# A minibinder for a 3'-5' exonuclease domain-containing protein

The target was a 3'-5' exonuclease domain-containing protein from Intrasporangiaceae, possibly represented by just one domain.

Target sequence: MPNLTASQMPRTVRRGDASDELVLAAQAHGMVSIDTETTGLDPRLARLCTIQIHVPDWGTEVIQVESDTAPEHVRLLVESADVTKVFHHAVFDLGFLRAQFGISSSQVRCTKIAAKLLWPGQKRRQSLAGLTEDLLGEPMPKAEQLSDWTRPDLTDAQVTYAARDAEVLPPLLGKLQEELGDRDLLQLASACWLHIPTRVELEAQDFGDVFSY

Starting 72-residue binder: MLSPDSPVSIEDARRLGALVRSGRRSAARLERIRRILARALARTGFSGDPELRREISRALRAYLAAARRRRR

The site combined a target helix, bearing E21, L24, Q27, A28 and H29, with loop residues P10 and D57 and strand residue W58. The binder met it with helices 2 and 3.

All structures and binding outcomes here were computed, not measured. Each mutant was made from the template, the best design so far, and replaced it only if predicted to be better. Residues belong to the binder unless assigned to the target.

## L41K and S57L

L41 in helix 2 lay against target E21 and W58, while S57 in helix 3 grazed target L24. The pair seemed to diminish predicted affinity, and no reliable binding geometry emerged. Burying a lysine may have been costly, but the substitutions were not tested separately.

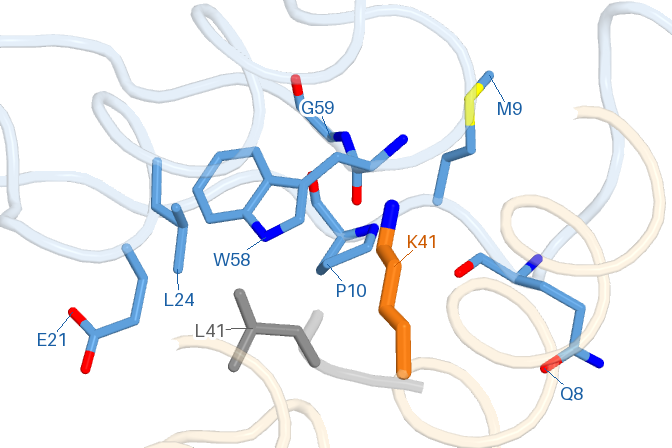
L41K overlaid on the template pose, with the old side chain gray, the new one orange and target residues, including E21 and W58, blue. In every panel, a dashed line is a polar contact in that particular model; only those that persist from model to model count as bonds in the text.

## D5I

Loop residue D5 only brushed target Q8. Binding-wise, the D5I mutant was predicted to be severely impaired. It could not be placed with confidence, a result that so slight a contact did not explain.

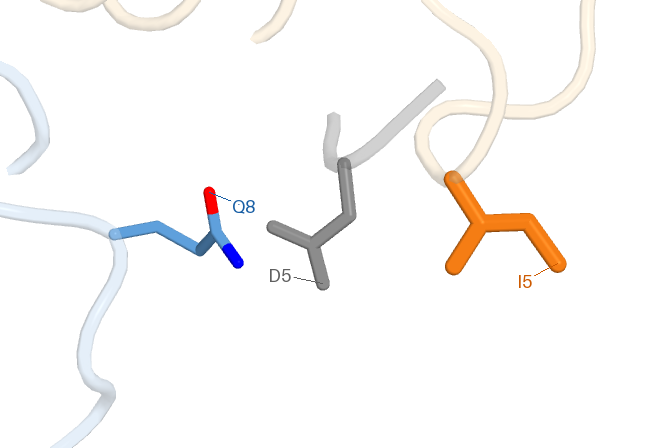
D5I overlaid on the template pose near target Q8.

## R35E

R35 in helix 2 rested against target D57 in a salt bridge. With R35E, computed binding came out far weaker than for the template, without a dependable pose. Reversing the charge probably turned attraction into repulsion, with nothing to compensate.

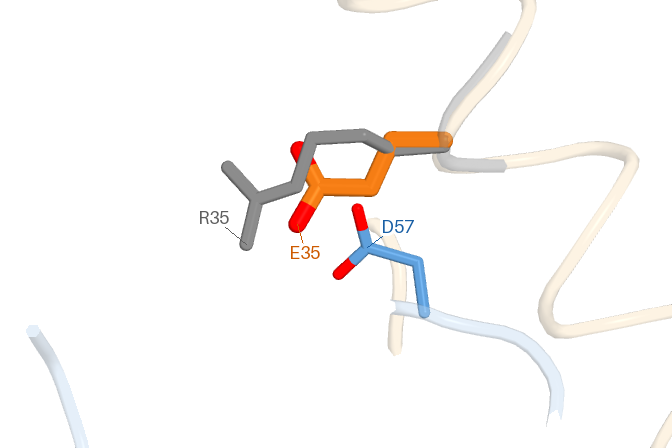
R35E overlaid on the template pose beside target D57.

## R34E and R39G

Both helix 2 arginines formed salt bridges with target D57. R34 also touched target A28 and hydrogen-bonded to target H29, while the R39 backbone bonded to that of target D57. In summary, the pair was a large predicted setback, with no convincing complex. Lost charge pairing or a helix loosened by glycine could have contributed.

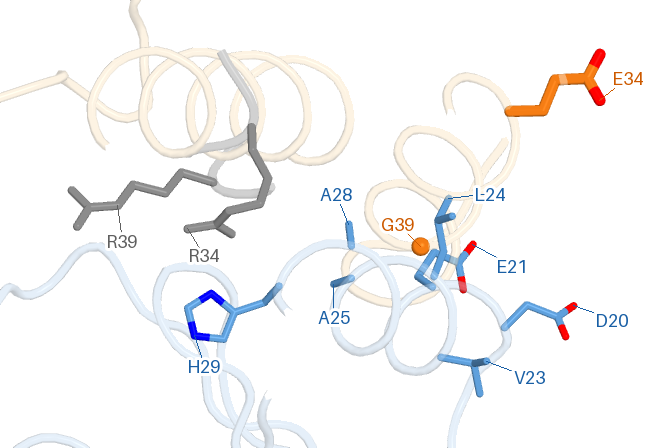
R34E and R39G overlaid on the template pose, with target residues including L24, A28 and H29.

## Y63F

Y63 in helix 3 made glancing contact with target A28. Y63F was expected to leave the binder holding the target far less tightly, and its placement was uncertain. The contacts did not reveal why removing one hydroxyl mattered so much.

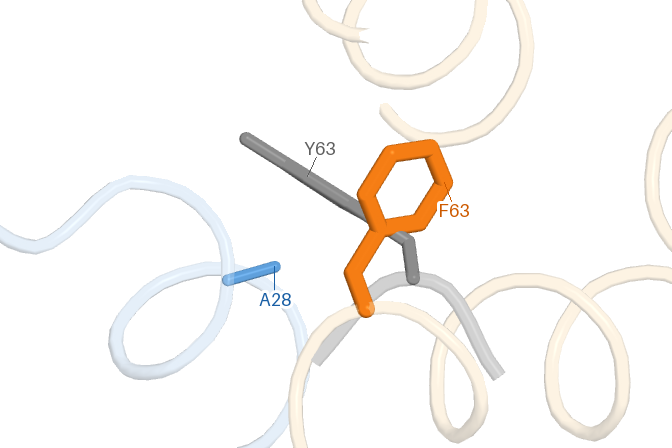
Y63F overlaid on the template pose near target A28.

## L41V and R53A

L41 sat against target E21 and W58, and R53 reached the same glutamate from helix 3. Together the substitutions seemed to diminish modelled affinity sharply, leaving no trustworthy pose. Shortening both side chains plausibly removed packing around target E21.

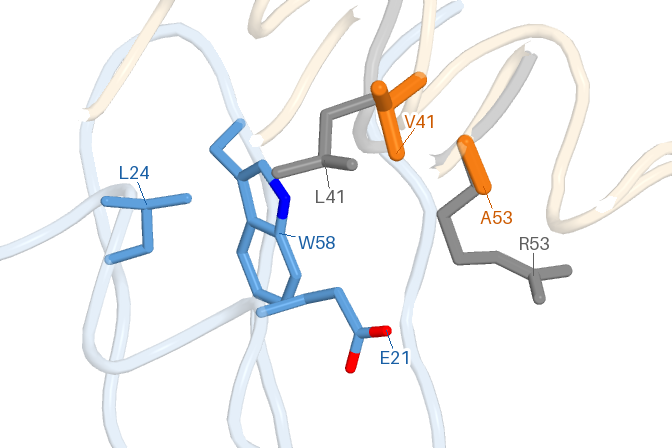
L41V and R53A overlaid on the template pose near target E21, L24 and W58.

## R34V

R34 spanned target A28, H29 and D57. In predicted binding, the R34V mutant was greatly impaired, and its contacts could not be assigned reliably. Valine presumably lacked the reach and hydrogen-bonding groups of arginine.

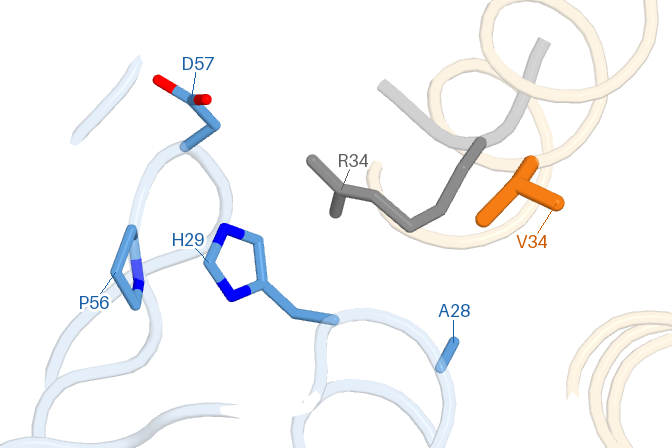
R34V with target A28, H29, P56 and D57.

## F46N

F46, in the loop between helices 2 and 3, leaned on target P10. With F46N, predicted binding came out stronger, and this mutant became the template. N46 made no lasting target contact, but R71 gained a salt bridge with target D82. The benefit may have been indirect, perhaps through a shift in how the binder sat.

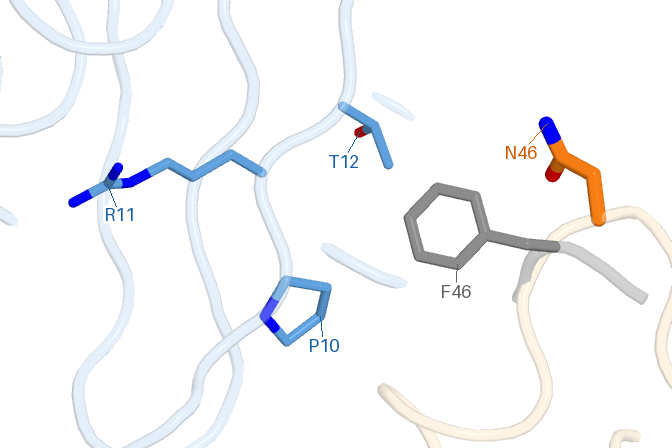
F46N with target P10, R11 and T12.

## R39Q and R71W

R39 now touched target M9 while keeping its bonds to target D57, and R71 in helix 3 paired with target D82. The prediction for these substitutions amounted to a major setback, with no settled binding mode. Removing two salt bridges was a likely cause, though their shares were unknown.

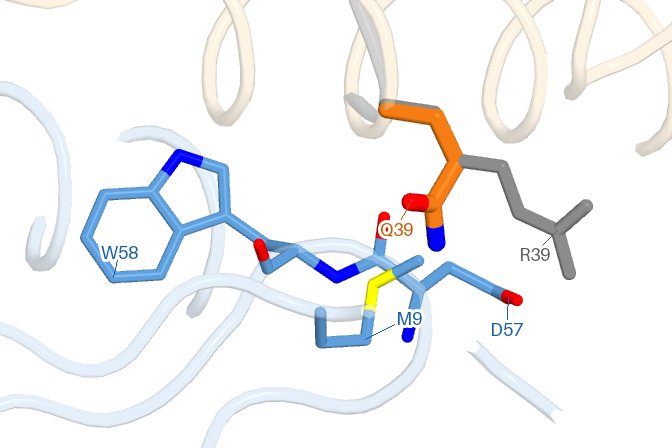
R39Q overlaid on the template pose near target M9, D57 and W58.

## R35E and A38I

R35 paired with target D57, while A38, one helical turn along, scarcely reached target D57 and W58. By prediction, the double substitution probably left binding about as tight, and the template was kept.

E35 lay near the like charge of target D57, while I38 packed against target A28, H29, D57 and W58, and L64 gained contact with target A28. R34 lost its hydrogen bond and salt bridge, and R39 its backbone bond. Since R35E alone had fared very poorly, the added packing probably offset these losses, although the template had also changed in between.

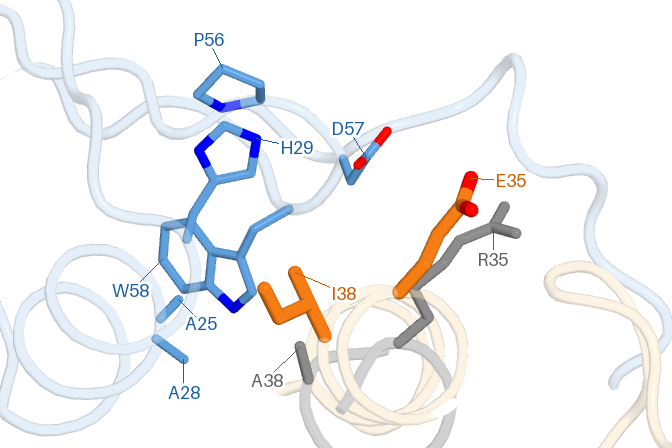
A38I and R35E with target residues including A28, H29, D57 and W58.

## E31R

E31 in helix 2 placed a negative charge near target D57. E31R seemed to leave predicted affinity intact and was not adopted. R31 found no stable partner, and R53 lost a salt bridge with target E21, possibly cancelling any relief from repulsion.

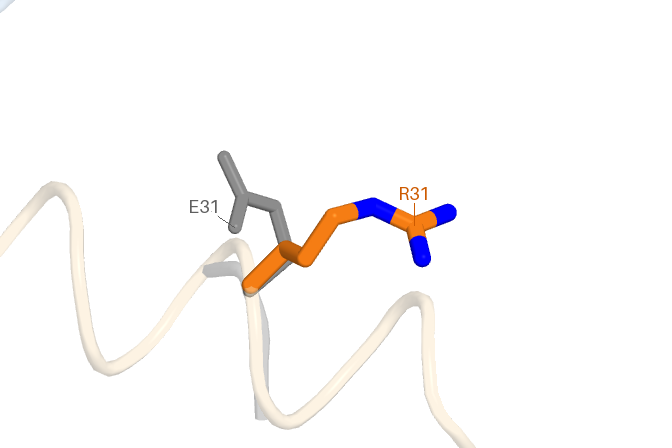
E31R, with no target residue close enough to be drawn.

## L41R

L41 provided nonpolar contact with target E21 and W58. Binding-wise, the L41R mutant was heavily impaired in the model and had no reliable pose. Despite the nearby glutamate, this position apparently suited leucine better than a long, charged side chain.

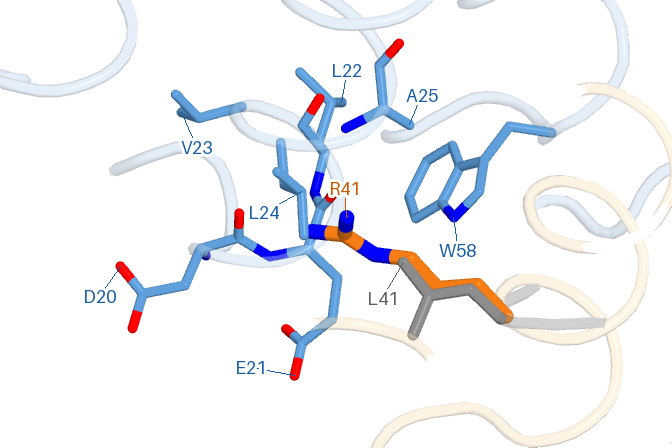
L41R overlaid on the template pose, with target residues including E21, L24 and W58.

## R53Y and R71K

R53 and R71 formed salt bridges with target E21 and D82, respectively. With both replaced, computed binding came out much weaker than for the template, and the geometry was uncertain. Tyrosine removed a charge and lysine shortened the reach of another, so either could have been responsible.

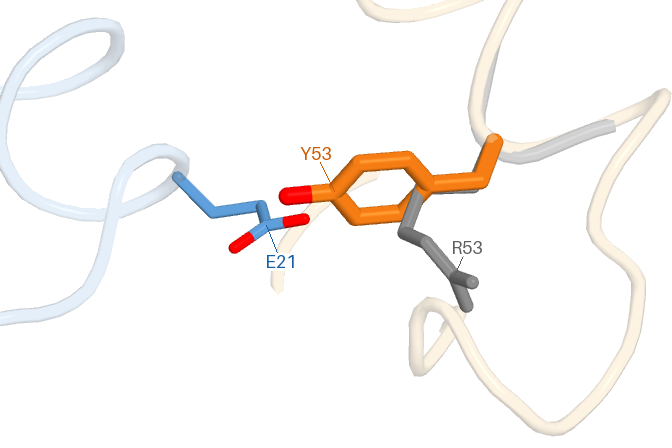
R53Y overlaid on the template pose beside target E21.

## R34F

R34 lay across target A28 and H29, with polar bonds to target H29 and D57. In sum, R34F was a severe predicted setback that yielded no credible complex. Taken with R34V, it suggested that nonpolar bulk could not replace arginine's flexible stem and polar tip.

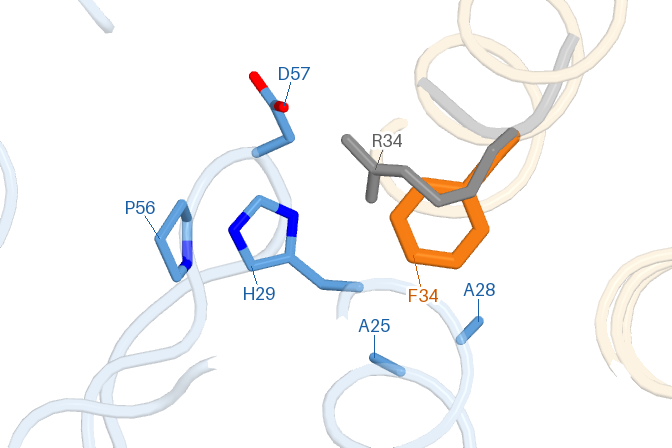
R34F overlaid on the template pose, with target residues including A28, H29 and D57.

## L60D

L60 in helix 3 nestled against target L24. L60D was predicted to leave the binder attached far less tightly, in no well-defined position. Aspartate probably sacrificed hydrophobic packing and pressed a charge against a nonpolar surface.

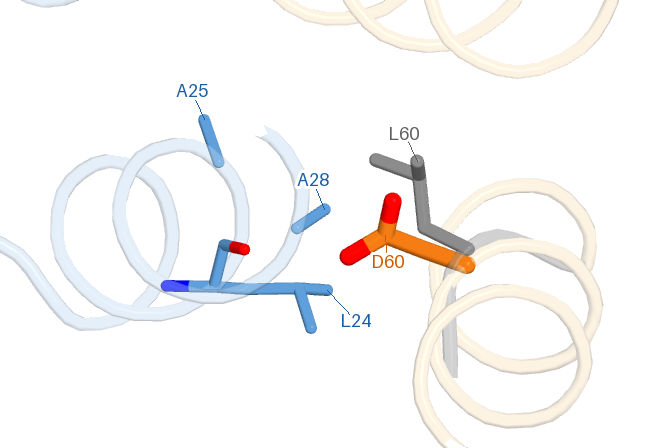
L60D overlaid on the template pose near target L24, A25 and A28.

## L64I

L64 in helix 3 contacted target Q27. L64I seemed to enhance predicted affinity and was carried forward with F46N. I64 touched both target Q27 and A28, while R61 lost contact with target L24. Branching closer to the backbone may have fitted better beside the small alanine.

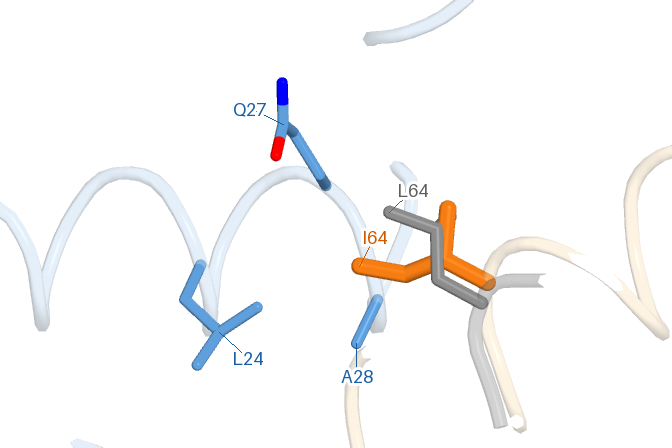
L64I with target L24, Q27 and A28.

## A38L and N46Q

A38 only skimmed target D57 and W58, and N46 had no steady partner. In predicted binding, the double mutant was greatly improved, and it became the template.

L38 packed against target A25, H29 and D57, whereas Q46 merely brushed target E21. R34 gained a hydrogen bond to the backbone of target H29 and lost its salt bridge with target D57, and E31 no longer lay near that aspartate. Filling the space beside position 38 was the likeliest explanation, consistent with the A38I mutant, but neither substitution was isolated.

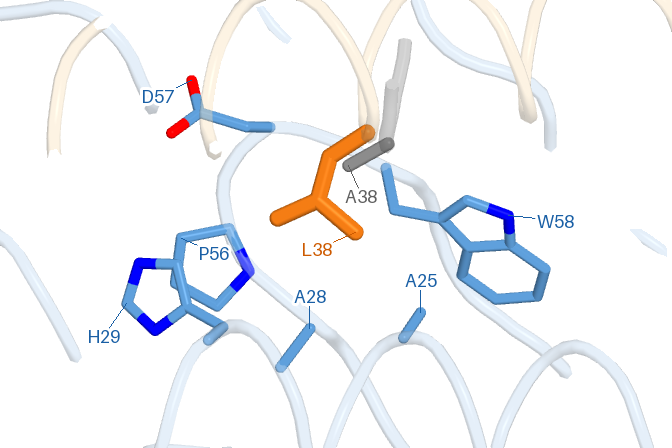
A38L with target residues including A25, H29, D57 and W58.

## The final design and what the target favored

The best design carried A38L, F46Q and L64I relative to the start. It had a confidently modelled interface and far better predicted binding than the starting binder.

Final sequence: MLSPDSPVSIEDARRLGALVRSGRRSAARLERIRRILLRALARTGQSGDPELRREISRALRAYIAAARRRRR

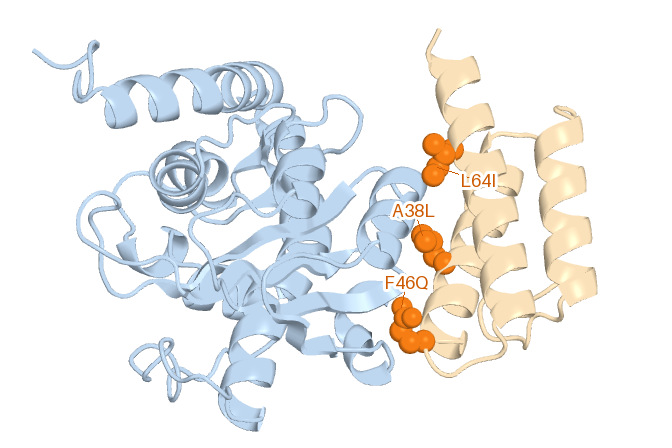
The final complex, with the target pale blue, the binder pale orange and side chains that differ from the start as orange spheres.

The predictions favored a well-filled nonpolar center: L38 against target A25 and H29, L41 and A42 against target W58, L60 against target L24, and Y63 and I64 against target A28. Around it they favored arginines, with R35 and R39 meeting target D57, R53 meeting target E21, and R68 and R71 meeting target D82. R34 appeared to matter more for its contact with target H29 than for its salt bridge. Several of these roles rested only on modelled contacts or paired substitutions.

The predictions disfavored charges at positions 41 and 60, nonpolar replacements for R34, and uncompensated acidic residues facing target D57. Position 46 accepted polar amides, whereas D5 and the Y63 hydroxyl seemed best retained, for reasons the contacts did not show.